The target is a YbaK/aminoacyl-tRNA synthetase-associated domain-containing protein.

Target sequence: MLRQKTQMKSFDYLKDKGIQFEAVYLKEVPRTAQDVERLFGCPLEQVLKTLLFIGEKNPILTVLSGDKKVSLKKLENLTGQKVLRMAKPNEVKELTGYPVGGVCPFAIDNDTIQKVIDEKVFTLENVNIGSGKAEIGIELASEDLKRIWDGKILNISE

Starting minibinder sequence: MKEKLKKLLEIIENGADIFFENGKVTIVYTDKNGKTKSITMSEDKFWDLVFLLFKEFGFDPESVYLYYDASQRAAEAAKQ

In silico complex, binder last:
């Protein structure tokens, strides 16, 4: 069911890439993993999370299934740098242009960020990514996500 | 030392409420005896501990980011 006009740079980016997607409007902002599953109505693994790390060379944006955890060892080995810490909320906003809880991995006007997606994401048929707002998800085929992915695809989860 | 981190992890994972206000973080939880307890620290210290929890125990920080977003929205609404 299409909503009347919600203008978001994430939506514009995907439309410009010719991607079919569905905007998922949540009744409330999720506060926990249980909220995510309940509000999206699908397994947590299908709702991708996007985390920003501060590395010794440059920031690293990681995307992976909601039920998986980032392996810092794998991430450091595969990106060739030490991870110093997680980005704080104000840094996420400054570096990506999105607030925490709603980071979209696309439409980021900052080419210093190294983008990495966990290869296991592409074992799923459909996934949900952030839109820029915590109450709005973007559902798309994982194959379409892979086709437009402009970063590295690596084994970074455990 | 890791004992304190492990205790913090248990508090958060067992359903603590986390509040962000005026540069401080307050974690409210129920102890083993059913008594309400709280921990207050600076926001900077809290984020350092979240990273340590992630590093040592694989704690997922996404849930804390969601708490932060909710707290900021509540604070903005209260300024009406």
């Amino acid at each position: 069911m299409l909503r009347q006009k919600t203008q978001m740079k994430s939506f514009d980016y995907l439309k410009d890439k010719g991607i079919q997607f569905e905007a998922v409007y949540l009744k409330e902002v999720p506060r926990t993993a249980q909220d995510v599953e309940r509000l999206f109505g699908c397994p947590l693994e299908q709702v991708l999370k996007t985390l920003l790390f501060i590395g010794e060379k440059n920031p690293i944006l990681t995307v992976l299934s909601g039920d998986k955890k980032v392996s810092l060892k794998k991430l450091e080995n595969l990106t060739g740098q030490k991870v110093l810490r997680m980005a704080k909320p104000n840094e996420v906003k400054e570096l990506t242009g999105y607030p925490v809880g709603g980071v979209c991995p696309f439409a980021i006007d900052n080419d210093t960020i190294q983008k990495v997606i966990d290869e296991k994401v592409f074992t799923l048929e459909n996934v949900n990514i952030g839109s820029g707002k915590a109450e709005i998800g973007i559902e798309l085929a994982s194959e379409d996500l892979k086709r437009i992915w402009d970063g590295k695809i690596l084994n970074i989860s455990e | 030392m890791k004992e304190k981190l492990k205790k913090l992890l248990e508090i958060i994972e067992n359903g603590a409420d986390i509040f962000f206000e005026n540069g401080k973080v307050t974690i409210v939880y129920t102890d083993k005896n059913g008594k309400t307890k709280s921990i207050t620290m600076s926001e900077d210290k809290f984020w350092d501990l979240v990273f340590l929890l992630f590093k040592e125990f694989g704690f997922d920080p996404e849930s804390v980011y969601l708490y932060y977003d909710a707290s900021q929205r509540a604070a903005e609404a209260a300024k009406q």

All structures and mutation effects described here are computed, and none is measured by experiment.

What does tyrosine in place of Asp44, in the binder's second helix, do in the first trial?

Prediction: Predicted affinity holds steady. Asp44 forms a salt bridge with the target's Lys88, which tyrosine only grazes, so that charge pair appears dispensable. The parent sequence, meaning the best design so far, changes only when a mutation improves on it.

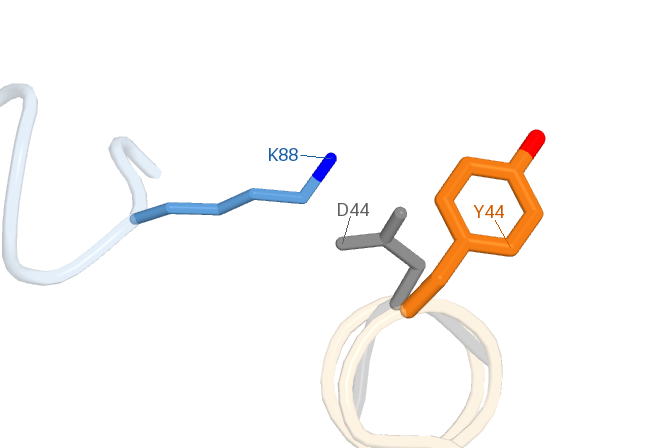
Tyrosine in place of Asp44 beside target Lys88, with the old side chain gray, the new one orange and the target blue. These views use one predicted model apiece and draw its polar contacts as dashes; only those that persist from model to model count as bonds in the text.

What happens with isoleucine in place of Tyr68, in the binder's third helix?

Prediction: Predicted affinity falls. The tyrosine rests against the target's Pro89 and Val100, whereas isoleucine just brushes Pro89. Lost packing may contribute, as may the awkward fit of a beta-branched side chain in this helix.

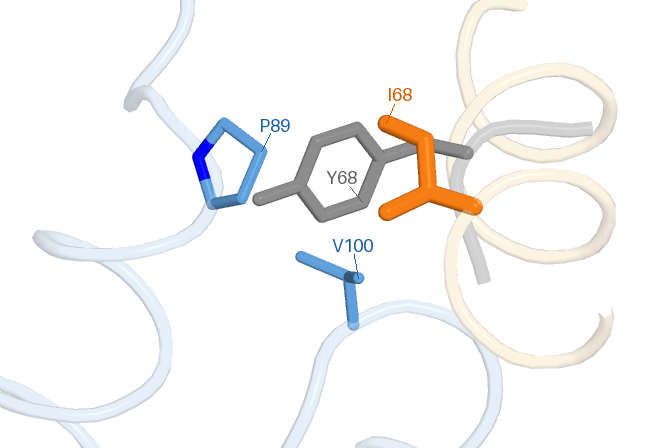
Isoleucine in place of Tyr68, with target Pro89 and Val100.

How does phenylalanine in place of Asp60, in the loop between those helices, fare?

Prediction: There is little change in predicted affinity. The salt bridge to the target's Lys49 disappears, but the ring lies against Lys49 and Leu51. New nonpolar contact may offset the lost charge pair.

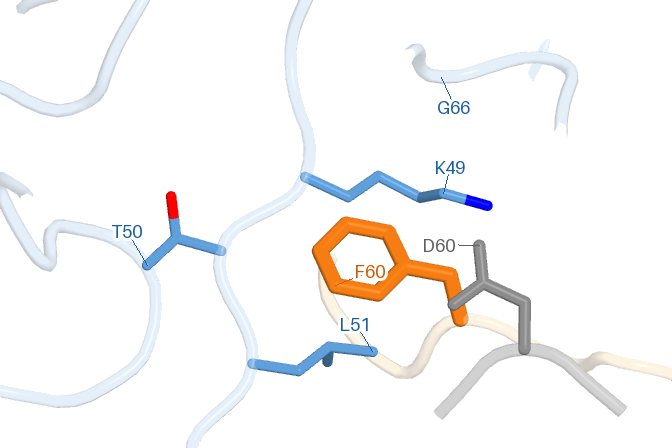
Phenylalanine in place of Asp60, with target Lys49 and Leu51.

What about alanine in place of the binder's Tyr68?

Prediction: Predicted affinity stays about level. Alanine hardly reaches the target's Pro89 and Val100, though the binder's Asp69 now meets Val100. Since the ring can go, isoleucine's cost more likely reflects its branched shape than lost packing alone; alanine suits a helix well.

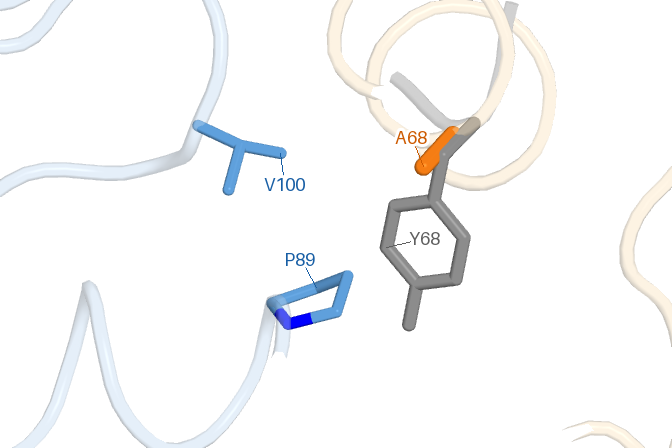
Alanine in place of Tyr68, with target Pro89 and Val100.

What follows from aspartate in place of Leu66, in the binder's third helix?

Prediction: The mutation leaves predicted affinity much the same. Leucine lies against the target's Pro30, Arg31 and Gly101, while aspartate contacts Val29 instead. The contacts do not explain why giving up that packing costs so little.

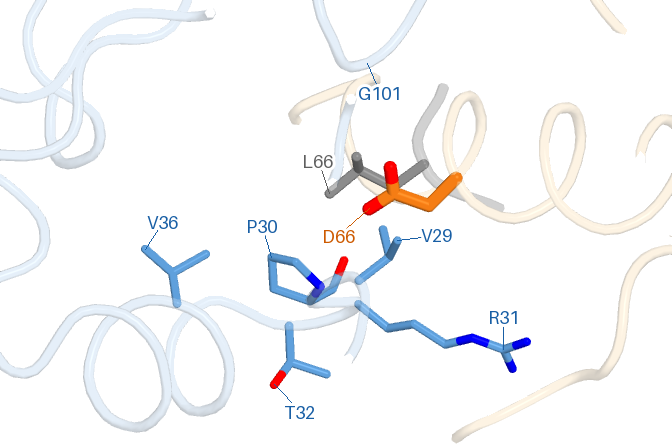
Aspartate in place of Leu66, with target Val29, Pro30, Arg31 and Gly101.

How does the binder respond to lysine in place of Asp60?

Prediction: Predicted affinity scarcely moves. The salt bridge with the target's Lys49 becomes a close meeting of positive charges, but the new lysine hydrogen-bonds to the target backbone at Gly66 and Asp67, and the binder's Glu62 pairs with Lys49. These gains plausibly balance the repulsion.

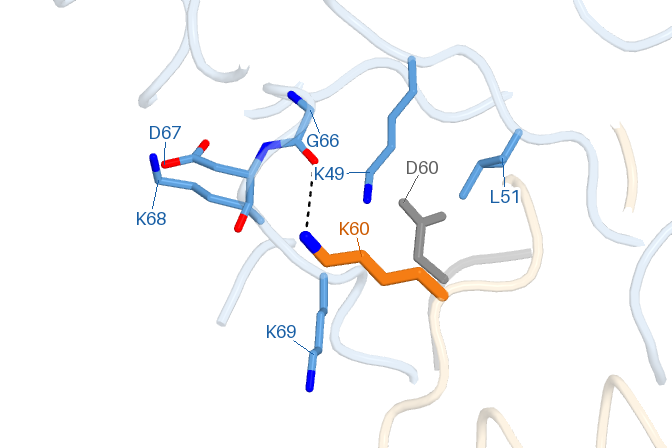
Lysine in place of Asp60, with target Lys49, Gly66 and Asp67.

What does leucine in place of Pro61 do at the start of the binder's third helix?

Prediction: No clear shift appears in predicted affinity. Leucine keeps proline's contacts with the target's Leu51 and Met86 and also reaches Phe53. Proline's rigidity may be worth as much here as the extra hydrophobic contact.

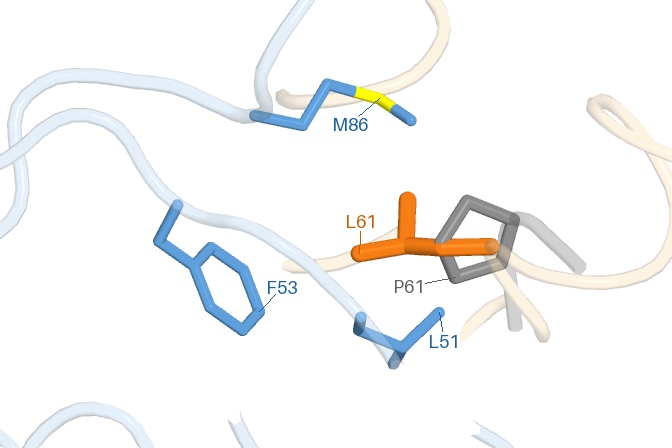
Leucine in place of Pro61, with target Leu51, Phe53 and Met86.

One position along, what comes of aspartate in place of Glu62?

Prediction: Predicted affinity is essentially unchanged. The shorter side chain retains both the negative charge and the contact with the target's Lys49, so the interface sees similar chemistry.

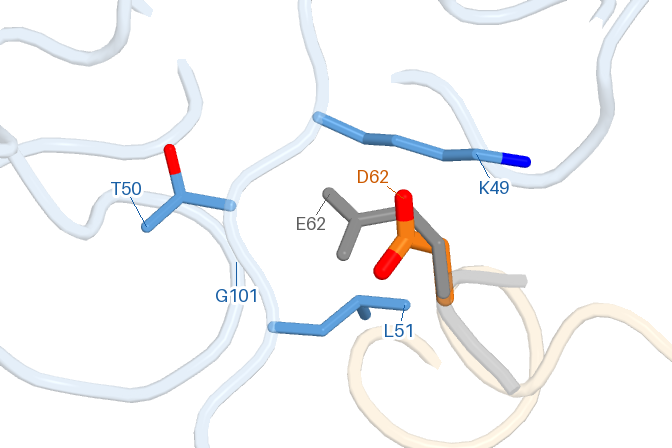
Aspartate in place of Glu62, with target Lys49 and Leu51.

And serine in place of the binder's Glu62?

Prediction: Predicted affinity rises. Glutamate presses against the target's Lys49, while serine only skims Lys49 and Leu51. Added contact cannot explain this. Since aspartate makes no difference, the benefit may come from removing a carboxylate that is costly to shield from water. Ser62 enters the parent sequence.

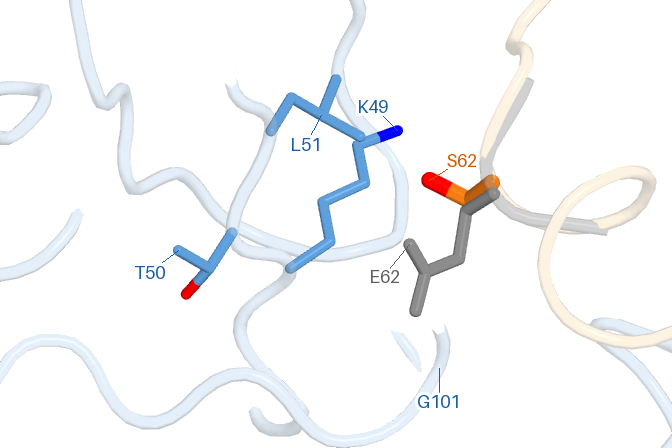
Serine in place of Glu62, with target Lys49 and Leu51.

What is the effect of asparagine in place of Phe51, in the binder's second helix?

Prediction: This trial leaves predicted affinity about where it was. Phenylalanine covers the target's Leu72 and the stretch from Val83 to Met86. Asparagine keeps the Arg85 contact and hydrogen-bonds to the Met86 backbone, while the binder's Lys55 bonds to the backbone of target Leu84. These bonds may compensate for the lost packing and for the binder's Asp44 losing its salt bridge. Phe51 stays.

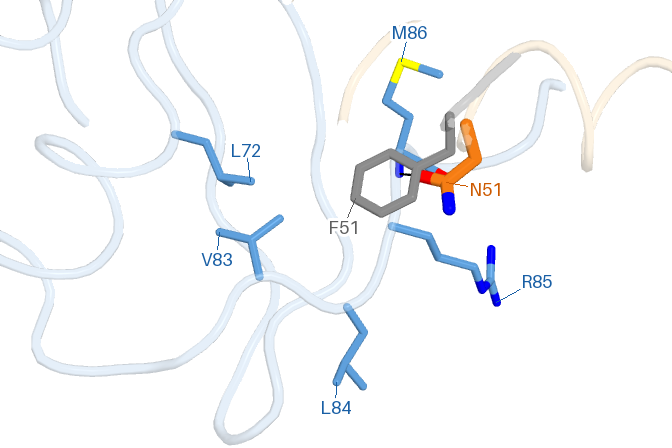
Asparagine in place of Phe51, with target Leu72 and Val83 through Met86.

How does glutamine in place of the binder's Asp44 compare with the parent sequence?

Prediction: The two are alike in predicted affinity. A hydrogen bond replaces the salt bridge to the target's Lys88, again suggesting that this position needs no charge.

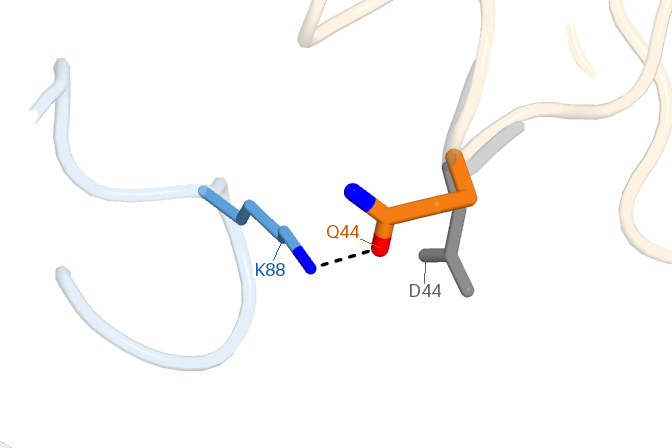
Glutamine in place of Asp44, with target Lys88.

What happens with glutamate in place of Trp47, in the binder's second helix?

Prediction: Predicted affinity falls sharply. Tryptophan spans the target's Lys88 and Pro89. Glutamate gains a salt bridge to Lys88 but leaves Pro89, and the binder's Tyr65 loses its hydrogen bond to the backbone of target Ala87. A charge pair seems a poor substitute for the broad ring, which may also help position Tyr65.

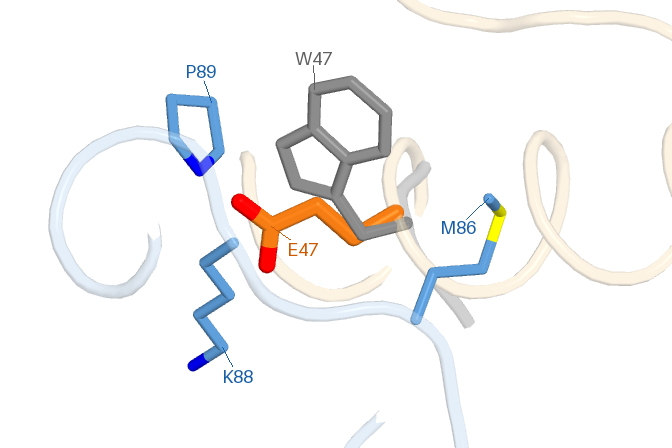
Glutamate in place of Trp47, with target Met86, Lys88 and Pro89.

What does glutamine in place of Tyr67 do in the binder's third helix?

Prediction: The result is a rise in predicted affinity. Both side chains lie against the target's Arg31, and the binder's Asp17 loses a salt bridge to that arginine, so the contact changes offer no clear explanation. A flexible amide may suit the charged neighbor better than a bulky ring. Gln67 joins Ser62 in the parent sequence.

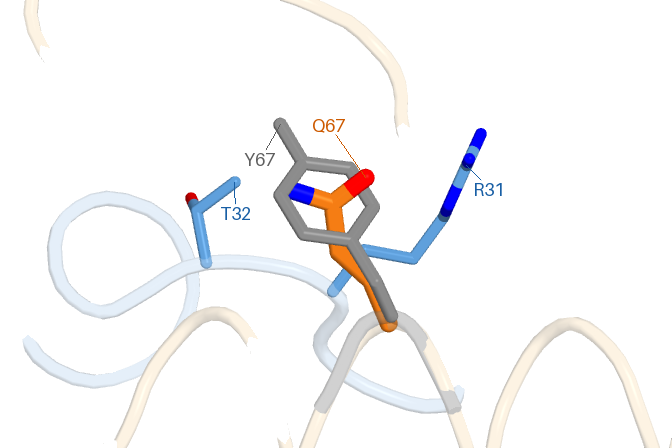
Glutamine in place of Tyr67, with target Arg31 and Thr32.

On this parent sequence, what comes of asparagine in place of Phe51?

Prediction: Predicted affinity rises. Asparagine again gives up broad packing, keeps the target's Arg85 and bonds to the Met86 backbone. This time the binder's Lys55 hydrogen-bonds to the target backbone at Val83 as well as Leu84, which may tip the balance. A mutation's effect can evidently depend on its background, though no direct link to Gln67 is apparent. Asn51 is carried forward.

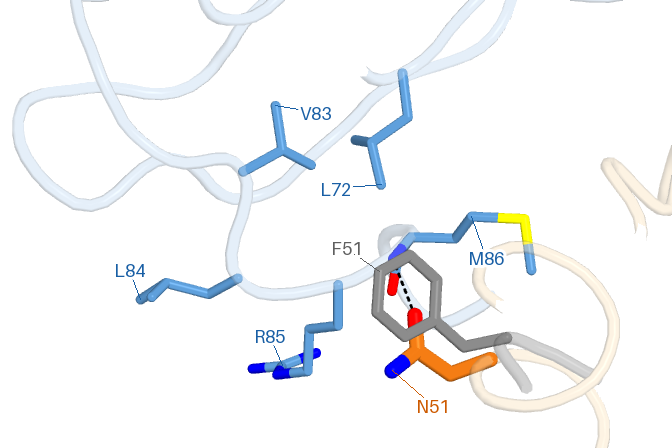
Asparagine in place of Phe51, with target Val83, Leu84, Arg85 and Met86.

How does isoleucine in place of Ala70, in the binder's third helix, fare?

Prediction: Predicted affinity remains similar. Isoleucine keeps alanine's contact with the target's Arg31 and adds Val29. There seems to be room for a larger nonpolar group, but little reward for it.

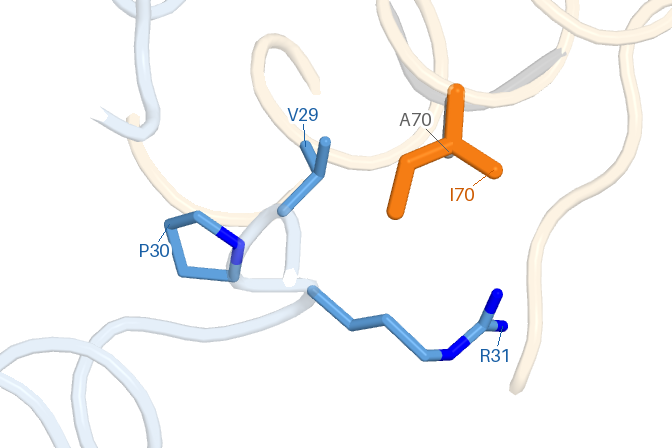
Isoleucine in place of Ala70, with target Val29 and Arg31.

What about tryptophan in place of Ser63, in the same helix?

Prediction: There is a steep fall in predicted affinity. Serine hydrogen-bonds to the backbone of the target's Ala33, whereas tryptophan leans on Thr32 and Ala33 without that bond. The binder's Lys55 and Tyr65 also lose their bonds to target Val83 and Ala87, respectively, suggesting that the bulky ring shifts the binder. Ser63 stays.

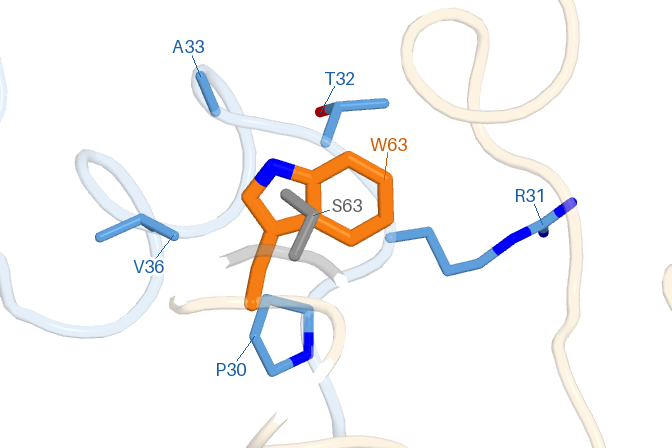
Tryptophan in place of Ser63, with target Thr32, Ala33 and Val36.

What follows from lysine in place of the binder's Ala70?

Prediction: Predicted affinity falls. Lysine reaches the target's Val29 but brings a positive charge near Arg31, and the binder's Tyr65 loses contact with target Leu51 and Pro89. Because isoleucine is tolerated, repulsion is a likelier cause than size alone. Ala70 is retained.

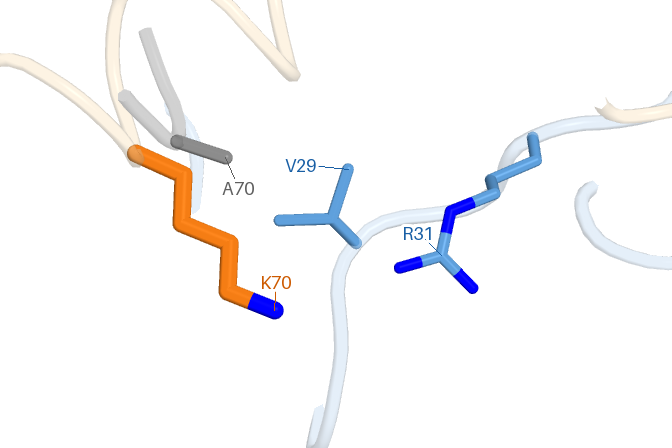
Lysine in place of Ala70, with target Val29 and Arg31.

The best design has asparagine in place of Phe51, serine in place of Glu62 and glutamine in place of Tyr67. Its predicted affinity is far above that of the start, and its interface is modelled with confidence.

Final sequence: MKEKLKKLLEIIENGADIFFENGKVTIVYTDKNGKTKSITMSEDKFWDLVNLLFKEFGFDPSSVYLQYDASQRAAEAAKQ

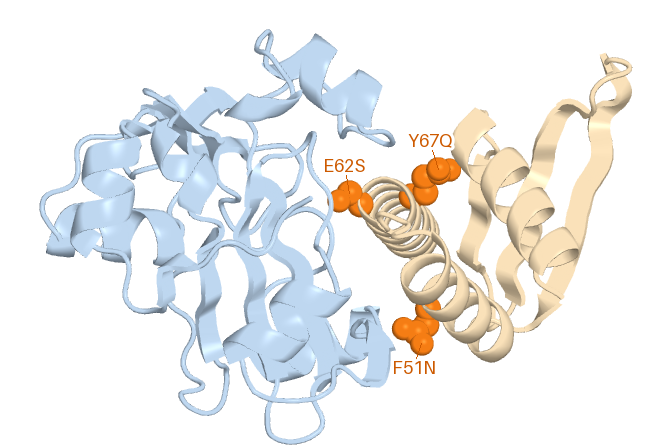
The final complex, with the target pale blue, the binder pale orange and the side chains that differ from the start as orange spheres.

Against this target, the predictions favor a binder whose second and third helices combine nonpolar packing with hydrogen bonds to the target backbone. They favor a broad aromatic side chain at binder position 47, over the target's Lys88 and Pro89. The binder's Val50, Phe54 and Pro61 gather around target Met86, while its Tyr65 contacts target Leu51, Pro89 and Val100 and bonds to Ala87; of these binder residues, only Pro61 is varied directly. Polar side chains suit the available backbone: the binder's Asn51 bonds to target Met86, its Lys55 to Val83 and Leu84, and its small Ser63 to Ala33.

The predictions also prefer small, neutral serine at binder position 62 and glutamine at 67, which hydrogen-bonds to the target's Arg31 in the final model. Binder positions 44, 60, 61 and 66 tolerate the substitutions tried. The changes to avoid, by these predictions, are trading the ring at 47 for an acid, adding a bulky ring at 63, placing isoleucine at 68 and putting a positive charge at 70.